The target is quinolinate synthase.

Target sequence: MTIQEKIQKLKKEKNAIILAHNYQLPEVQDIADFVGDSLELARISAQVKEEVIIFCGVHFMAETASILAPDKKVILPDLFAGCPLANTITPREVKELKEKYPNYAVVAYVNTSAEVKAESDYICTSANATFIVEKIPEEKVIFIPDRNLGYYVSKHTKKEIIIWNGFCPTHQRILPQDIIALKEKYKDAKVVVHPECRKEVLDLADKIASTSGIIKFVKEDNGKRYIIGTEVGLLHRLRKENPEKEFYLASPLAICPNMKKITLDKILTSLENLEPEVKVEESTREKAIKPIERMLSL

Starting binder sequence: MPFKFSYALFAVRKRFSDEELEKLYLYLVDVEDDFLEEYPPPGVTKEQIKKFLDVFEEYVEETGDEEDAEILEELREVFR

Predicted complex (target, then binder):
Amino acid sequence: MTIQEKIQKLKKEKNAIILAHNYQLPEVQDIADFVGDSLELARISAQVKEEVIIFCGVHFMAETASILAPDKKVILPDLFAGCPLANTITPREVKELKEKYPNYAVVAYVNTSAEVKAESDYICTSANATFIVEKIPEEKVIFIPDRNLGYYVSKHTKKEIIIWNGFCPTHQRILPQDIIALKEKYKDAKVVVHPECRKEVLDLADKIASTSGIIKFVKEDNGKRYIIGTEVGLLHRLRKENPEKEFYLASPLAICPNMKKITLDKILTSLENLEPEVKVEESTREKAIKPIERMLSL
Amino acid sequence: MPFKFSYALFAVRKRFSDEELEKLYLYLVDVEDDFLEEYPPPGVTKEQIKKFLDVFEEYVEETGDEEDAEILEELREVFR
């Protein structure tokens, strides 16, 4: 019996669902019941019928699933699968920002801890950040924690935006010269990048979008060649869904080690033991669920 | 829990220029991930690491936070 067959058997026996982020290992994506971006996985987590969620992603995503599905066991197969971007701001710093700028709304990117979300007024993902900022009534915004997504949003609104200085190391390793070199080699290639990329990379893009937006753009576009400015895991899905198209990773260094910590062996062990669980302290959950549910209702 | 070294750096970020902060952040993430960096990596000096450790130690002494003290002890172990 293959490891995949063992996982499928235990999934049914334990009444579990497997959710995976687009950056997970190819074999993890292939065993998952759903593969998606942060927004898609949050929506699914809110509606899960199964008793157990095996969350193949990083810690803040599992926290969001636990907040939205408090009656479910949310398992992150490696508790040390984290996000350094999420750690660039603390709940104390959010409180300090609110004291310094009492007339500003705090819009927190989903790449934040549950405690930071609990202190925030609104939550967004890369898929809806501009929409959320435009939709809310406030004209003055503090955008946390990603400076590059914040820059991107600032270009699409007239609202006043103060931007935190955090960034994703994985997307920061994608350099404009990497893209320029690939464009010279593949002159007809379209440059498609995630908004967590540095602004110089965003300026070279033909399309800037969330991972779901990149998937949609590539599927609908008539081109044959694409330079992909995001984490390597997305290439698996792009190639699987578009076998006739060519995809070139913008940088060989665009690998998030945290997204690779979850393996089939860890998923199997987690199904066997129903551990390790991610839970959010109830007072934090009560505060954080409000802006999360608001985001999902839009 | 995850990436407590980058947390520690950002707790004291006002003690660093943006350039220093970016270099130390990338370095500390690579150390915590065991991601292909030799110590010290290009662009981060032993003096910058020492400054970070000294500054975070001062922060821990001022706040008295037990969790921050544990992070400091781990940082000392990694860099000594």

All structures and binding effects described here come from computation, not from measurement.

## Candidate 1: P2Q and D33N

Together, these swaps are predicted to boost binding. The starting binder has no reliable placement, but now its Gln2, in the opening loop, rests against target His59 and Gly82 and hydrogen-bonds to Leu79, Gly82 and Asn87. In helix 2, binder Asn33 meets target Pro257. Glutamine offers hydrogen-bond donors that proline lacks, though either swap could be responsible. This becomes the working design.

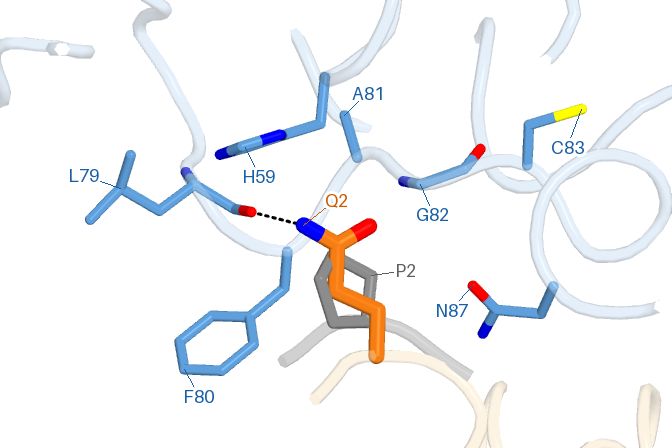
P2Q, with the old side chain in gray, the new one in orange, and target residues including His59, Leu79, Gly82 and Asn87 in blue. Only one of the repeated predictions is pictured each time, with dashes for its possible hydrogen bonds; only those that persist from model to model count as bonds in the text.

## Candidate 2: L26S and N33L

Predicted binding is much weaker with this helix 2 pair, which is dropped. Binder Leu26 and Asn33 had lain against target Pro169 and Pro257, respectively; now the model cannot place the binder with confidence. Serine may be too small and polar to cover a proline ring.

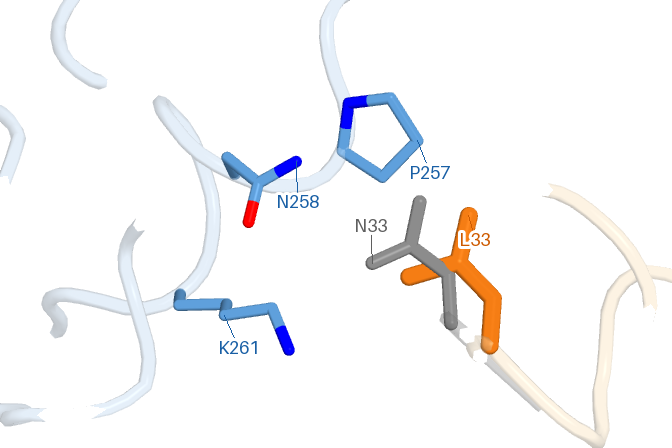
N33L, overlaid on the earlier pose, near target Pro257 and Asn258.

## Candidate 3: Y7R

This helix 1 swap is expected to enhance affinity greatly and joins the working design. Like tyrosine, the arginine touches target Thr90, but it also brings positive charge near target Arg92. Binder Phe3 picks up target Asn87, while binder Gln2 leaves target His59. These contacts do not readily explain so large a gain.

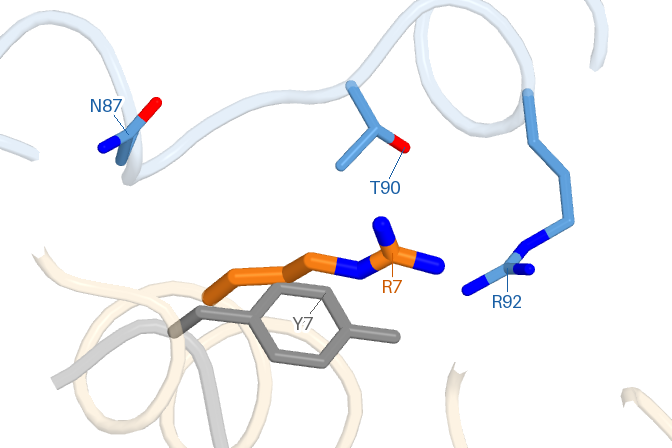
Y7R beside target Asn87, Thr90 and Arg92.

## Candidate 4: D30Y and Y59F

The pair is predicted to diminish binding sharply and is discarded. In binder helix 2, Asp30's salt bridge to target Arg173 gives way to a tyrosine hydrogen bond. In helix 3, Phe59 lacks the hydroxyl that bonded to target Arg92. Weaker polar pairing with these arginines may outweigh new packing on target Phe167.

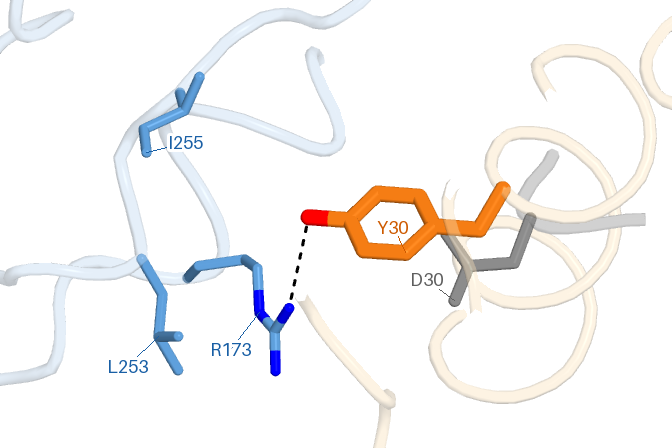
D30Y with target Arg173, Leu253 and Ile255.

## Candidate 5: E22M

On its own, this helix 2 swap is expected to reduce affinity substantially. Binder Glu22 forms salt bridges with target Arg147 and Arg198 and a hydrogen bond with Gln172. Methionine preserves the packing on Phe167 and Gln172 but none of those polar links. The carboxylate appears to be what matters, even though binder Asp18 steps in to pair with target Arg147. Glu22 stays.

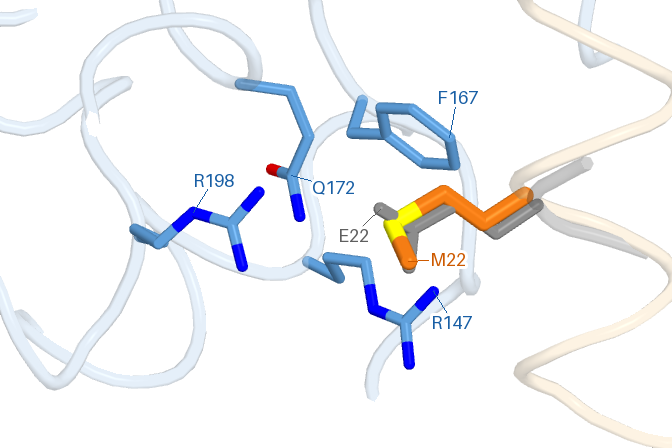
E22M among target Arg147, Phe167, Gln172 and Arg198.

## Candidate 6: R7L and Y25K

Predicted binding is far weaker, so neither swap is kept. No dependable binding mode remains. Binder Arg7 had touched target Thr90, while Tyr25, in helix 2, had nestled among target Pro84, Thr88, Phe167 and Pro169 and hydrogen-bonded to nearby backbone. Charged lysine probably suits that largely nonpolar patch poorly, though R7L may contribute.

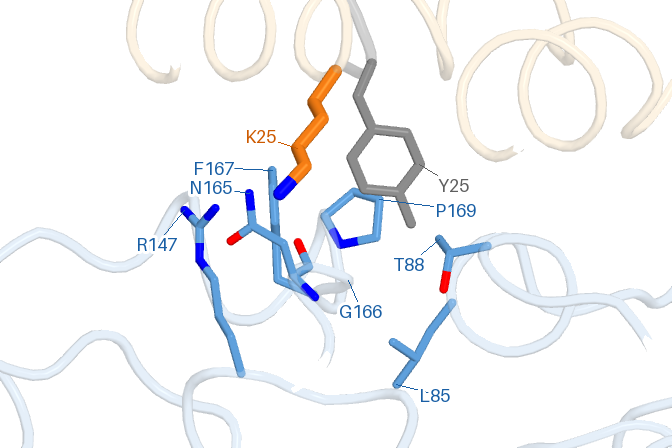
Y25K, superimposed on the earlier pose, near target Thr88, Phe167 and Pro169.

## Candidate 7: D65E

This loop swap leaves predicted affinity about the same and is not adopted. Binder Asp65 forms a salt bridge with target Arg92, which the longer glutamate does not maintain. Binder Arg7 also ends up farther from that arginine, so either the bridge is worth little or reduced repulsion offsets its loss.

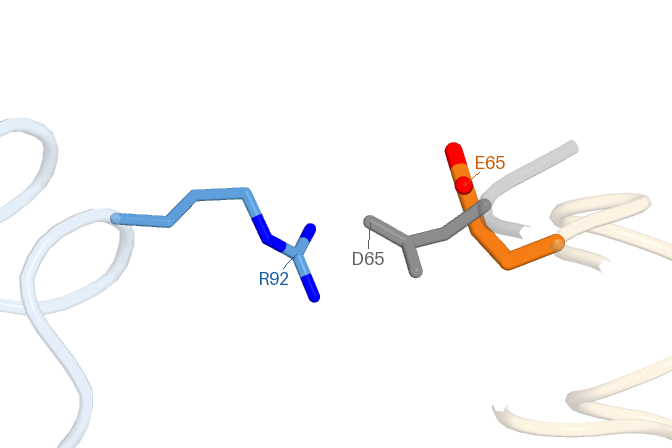
D65E next to target Arg92.

## Candidate 8: Q2M, F3N and Y25W

The trio is predicted to diminish binding markedly and is set aside. Binder Met2 retains glutamine's contacts and adds target His59. Its loop neighbor Phe3 had spread across target Gly82, Cys83, Pro84, Asn87 and Asn258; the smaller Asn3 only touches Pro84 and hydrogen-bonds to Asn258. Binder Trp25 keeps tyrosine's packing without its hydrogen bonds. Losing the ring at position 3 is a plausible, untested cause.

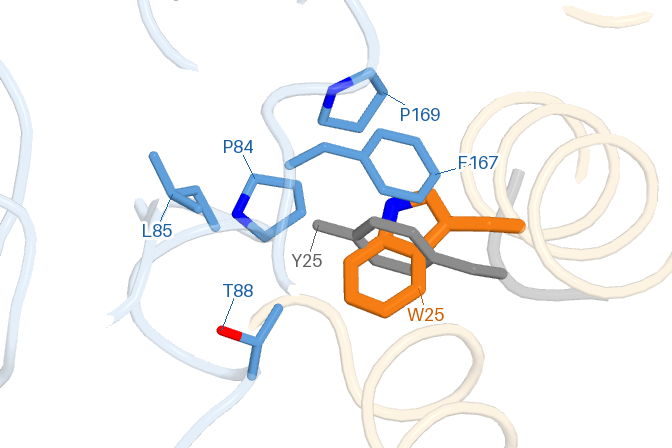
Y25W against target Pro84, Thr88, Phe167 and Pro169.

## Candidate 9: R7W and R13L

Predicted binding hardly moves with these helix 1 swaps, and the working design stands. Binder Trp7 still touches target Thr90, without a charge facing Arg92, while Leu13 gives up arginine's contact with target Trp164. Neither binder arginine seems indispensable, although opposing effects could cancel.

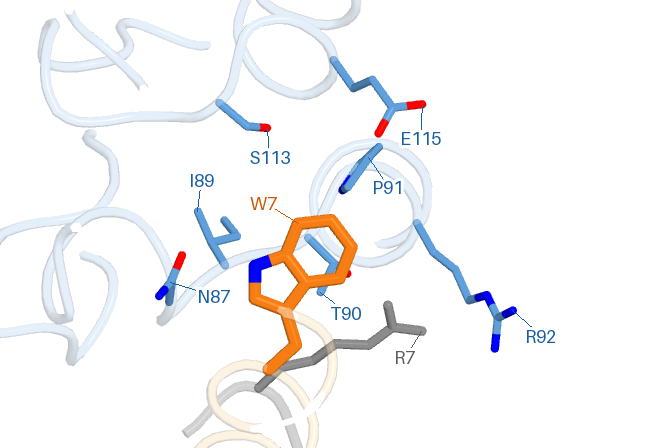
R7W near target Asn87, Thr90 and Arg92.

## Candidate 10: R13M, D30N and Y59R

Affinity is expected to stay roughly level, and the swaps are not retained. Binder Met13 leans on target Trp164 as arginine did. Neutral Asn30 only grazes target Arg173, losing the salt bridge. Binder Arg59 trades a hydrogen bond to target Arg92 for like-charge proximity, but pairs with target Glu96, which may compensate.

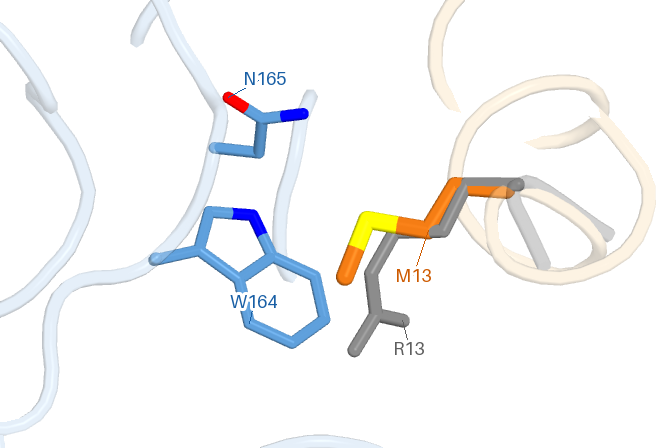
R13M beside target Trp164 and Asn165.

## Candidate 11: F3S and F10K

These swaps are expected to reduce affinity severely and are dropped. The binder no longer docks convincingly. Its Phe3 had covered the target surface around Pro84, and its Phe10, in helix 1, had lain on target Thr88, Asn165 and Gly166. Flat rings can settle closely over exposed glycine backbone, which serine and lysine presumably do less well.

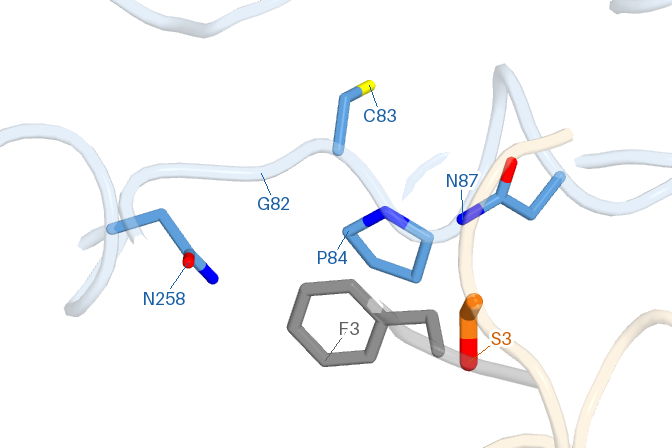
F3S, placed on the earlier pose, near target Gly82, Pro84 and Asn87.

## Candidate 12: Y25F and I71T

Predicted binding is stronger, and both swaps enter the working design. Binder Phe25 sheds tyrosine's hydrogen bonds yet still fits against target Pro84, Thr88, Phe167 and Pro169, suggesting that the ring matters more than the hydroxyl. Position 71, in helix 4, has no lasting target contact before or after. Binder Arg7 also gains a hydrogen bond to target Thr88's backbone, so the source of the benefit is uncertain.

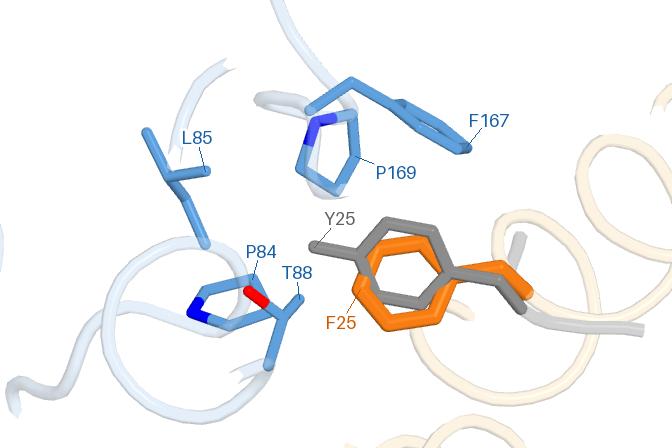
Y25F among target Pro84, Thr88, Phe167 and Pro169.

## Candidate 13: Q2N, A11L and E22Q

This set is predicted to diminish binding considerably and is left behind. Binder Gln2 had contacted target Phe80 and Asn87, Ala11 in helix 1 had brushed target Glu93, and Glu22 had paired with target Arg147 and Arg198. None of the replacements holds a consistent contact. Neutralizing position 22 is a likely contributor, echoing E22M.

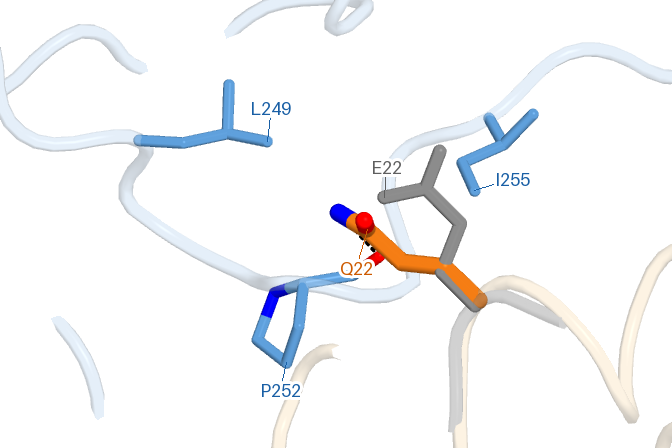
E22Q, with the old binder laid onto the new pose, and target Leu249, Pro252 and Ile255.

## Candidate 14: N33R

Arginine here is expected to reduce affinity, so Asn33 stays. Both side chains rest on target Pro257, leaving no clear explanation in the contacts. Extra bulk, or positive charge in the vicinity of target Lys261, might be unwelcome.

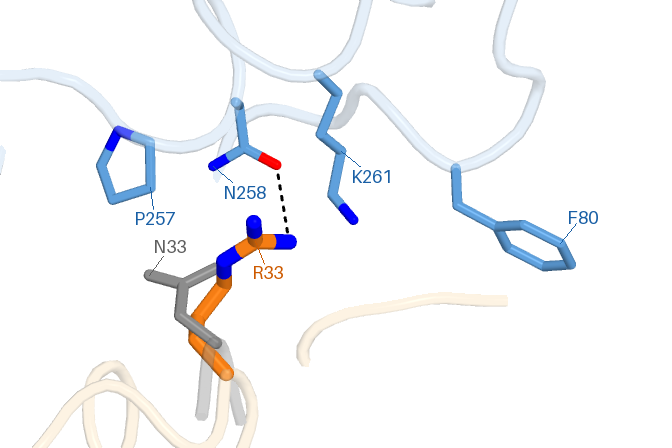
N33R near target Pro257, Asn258 and Lys261.

## Candidate 15: F10N and Y59D

Predicted binding is much weaker, and the pair is discarded. The binder's position becomes uncertain, where previously its Phe10 lay over target Thr88, Asn165 and Gly166 and its Tyr59 bonded to target Arg92. As in candidate 11, a polar replacement for Phe10 accompanies the loss, though neither case isolates it.

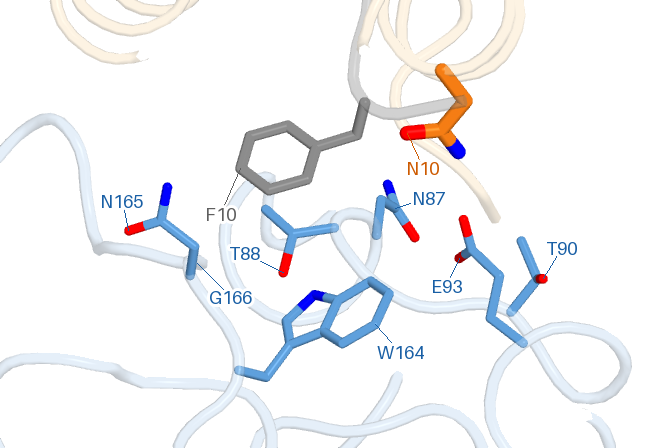
F10N with target Thr88, Trp164, Asn165 and Gly166.

## Candidate 16: S6V, K14D and F35L

The combination is predicted to boost binding and is carried forward. In binder helix 1, Ser6 only skimmed target Pro84, whereas the more nonpolar Val6 packs against Asn87 and Thr88. Binder Asp14 makes no stable contact but removes a positive charge near target Lys100. Binder Leu35, in a loop, reaches target Pro257, which phenylalanine did not. Better packing and less repulsion may both help.

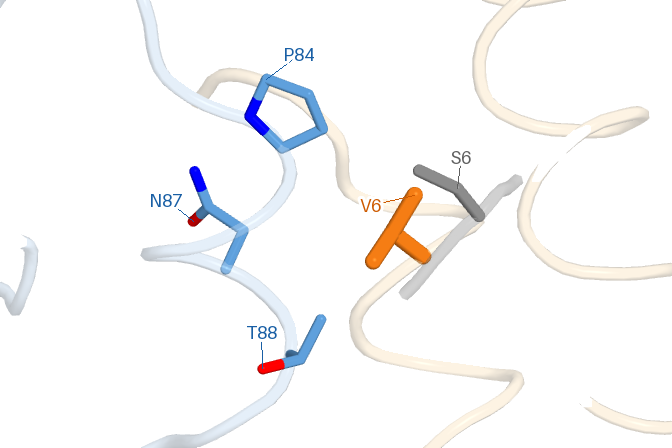
S6V beside target Pro84, Asn87 and Thr88.

## What the target wants

Candidate 16 is the best design overall, carrying P2Q, S6V, Y7R, K14D, Y25F, D33N, F35L and I71T. Its interface is confidently modelled, and its predicted binding is far stronger than the starting binder's.

Final binder sequence: MQFKFVRALFAVRDRFSDEELEKLFLYLVDVENDLLEEYPPPGVTKEQIKKFLDVFEEYVEETGDEEDAETLEELREVFR

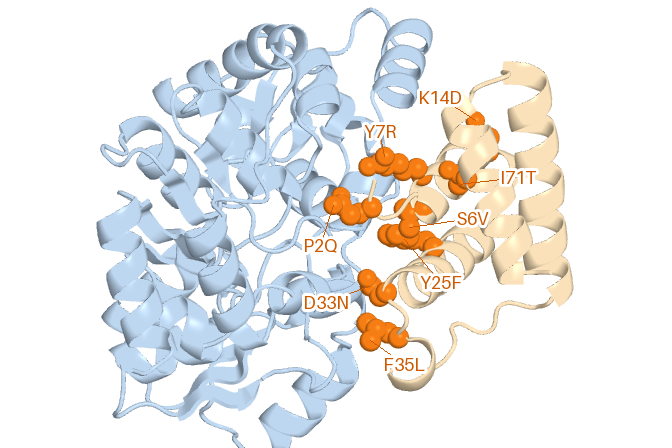
The final complex, with the target in pale blue, the binder in pale orange, and side chains that differ from the start as orange spheres.

The predictions favor a nonpolar center: binder Phe3, Phe10 and Phe25, supported by Val6, Leu26 and Val29, covering the target around Pro84, Thr88, Gly166, Phe167 and Pro169. Binder Leu35 extends this packing to target Pro257.

Around that center, they favor acids facing the target's arginines. The clearest case is binder Glu22 at target Arg147; binder Asp30 also pairs with target Arg173, and binder Asp68 with target Arg92. Hydrogen bonds from binder Gln2, Arg7, Asn33 and Tyr59 line the edges. Arginine is favored over tyrosine at position 7, although its charge may not be essential, and positions 13 and 65 appear tolerant.

The predictions argue against neutralizing binder Glu22 or placing arginine at position 33. On the less direct evidence of combined swaps, they also disfavor polar or charged replacements for binder Phe3, Phe10, Phe25 and Leu26.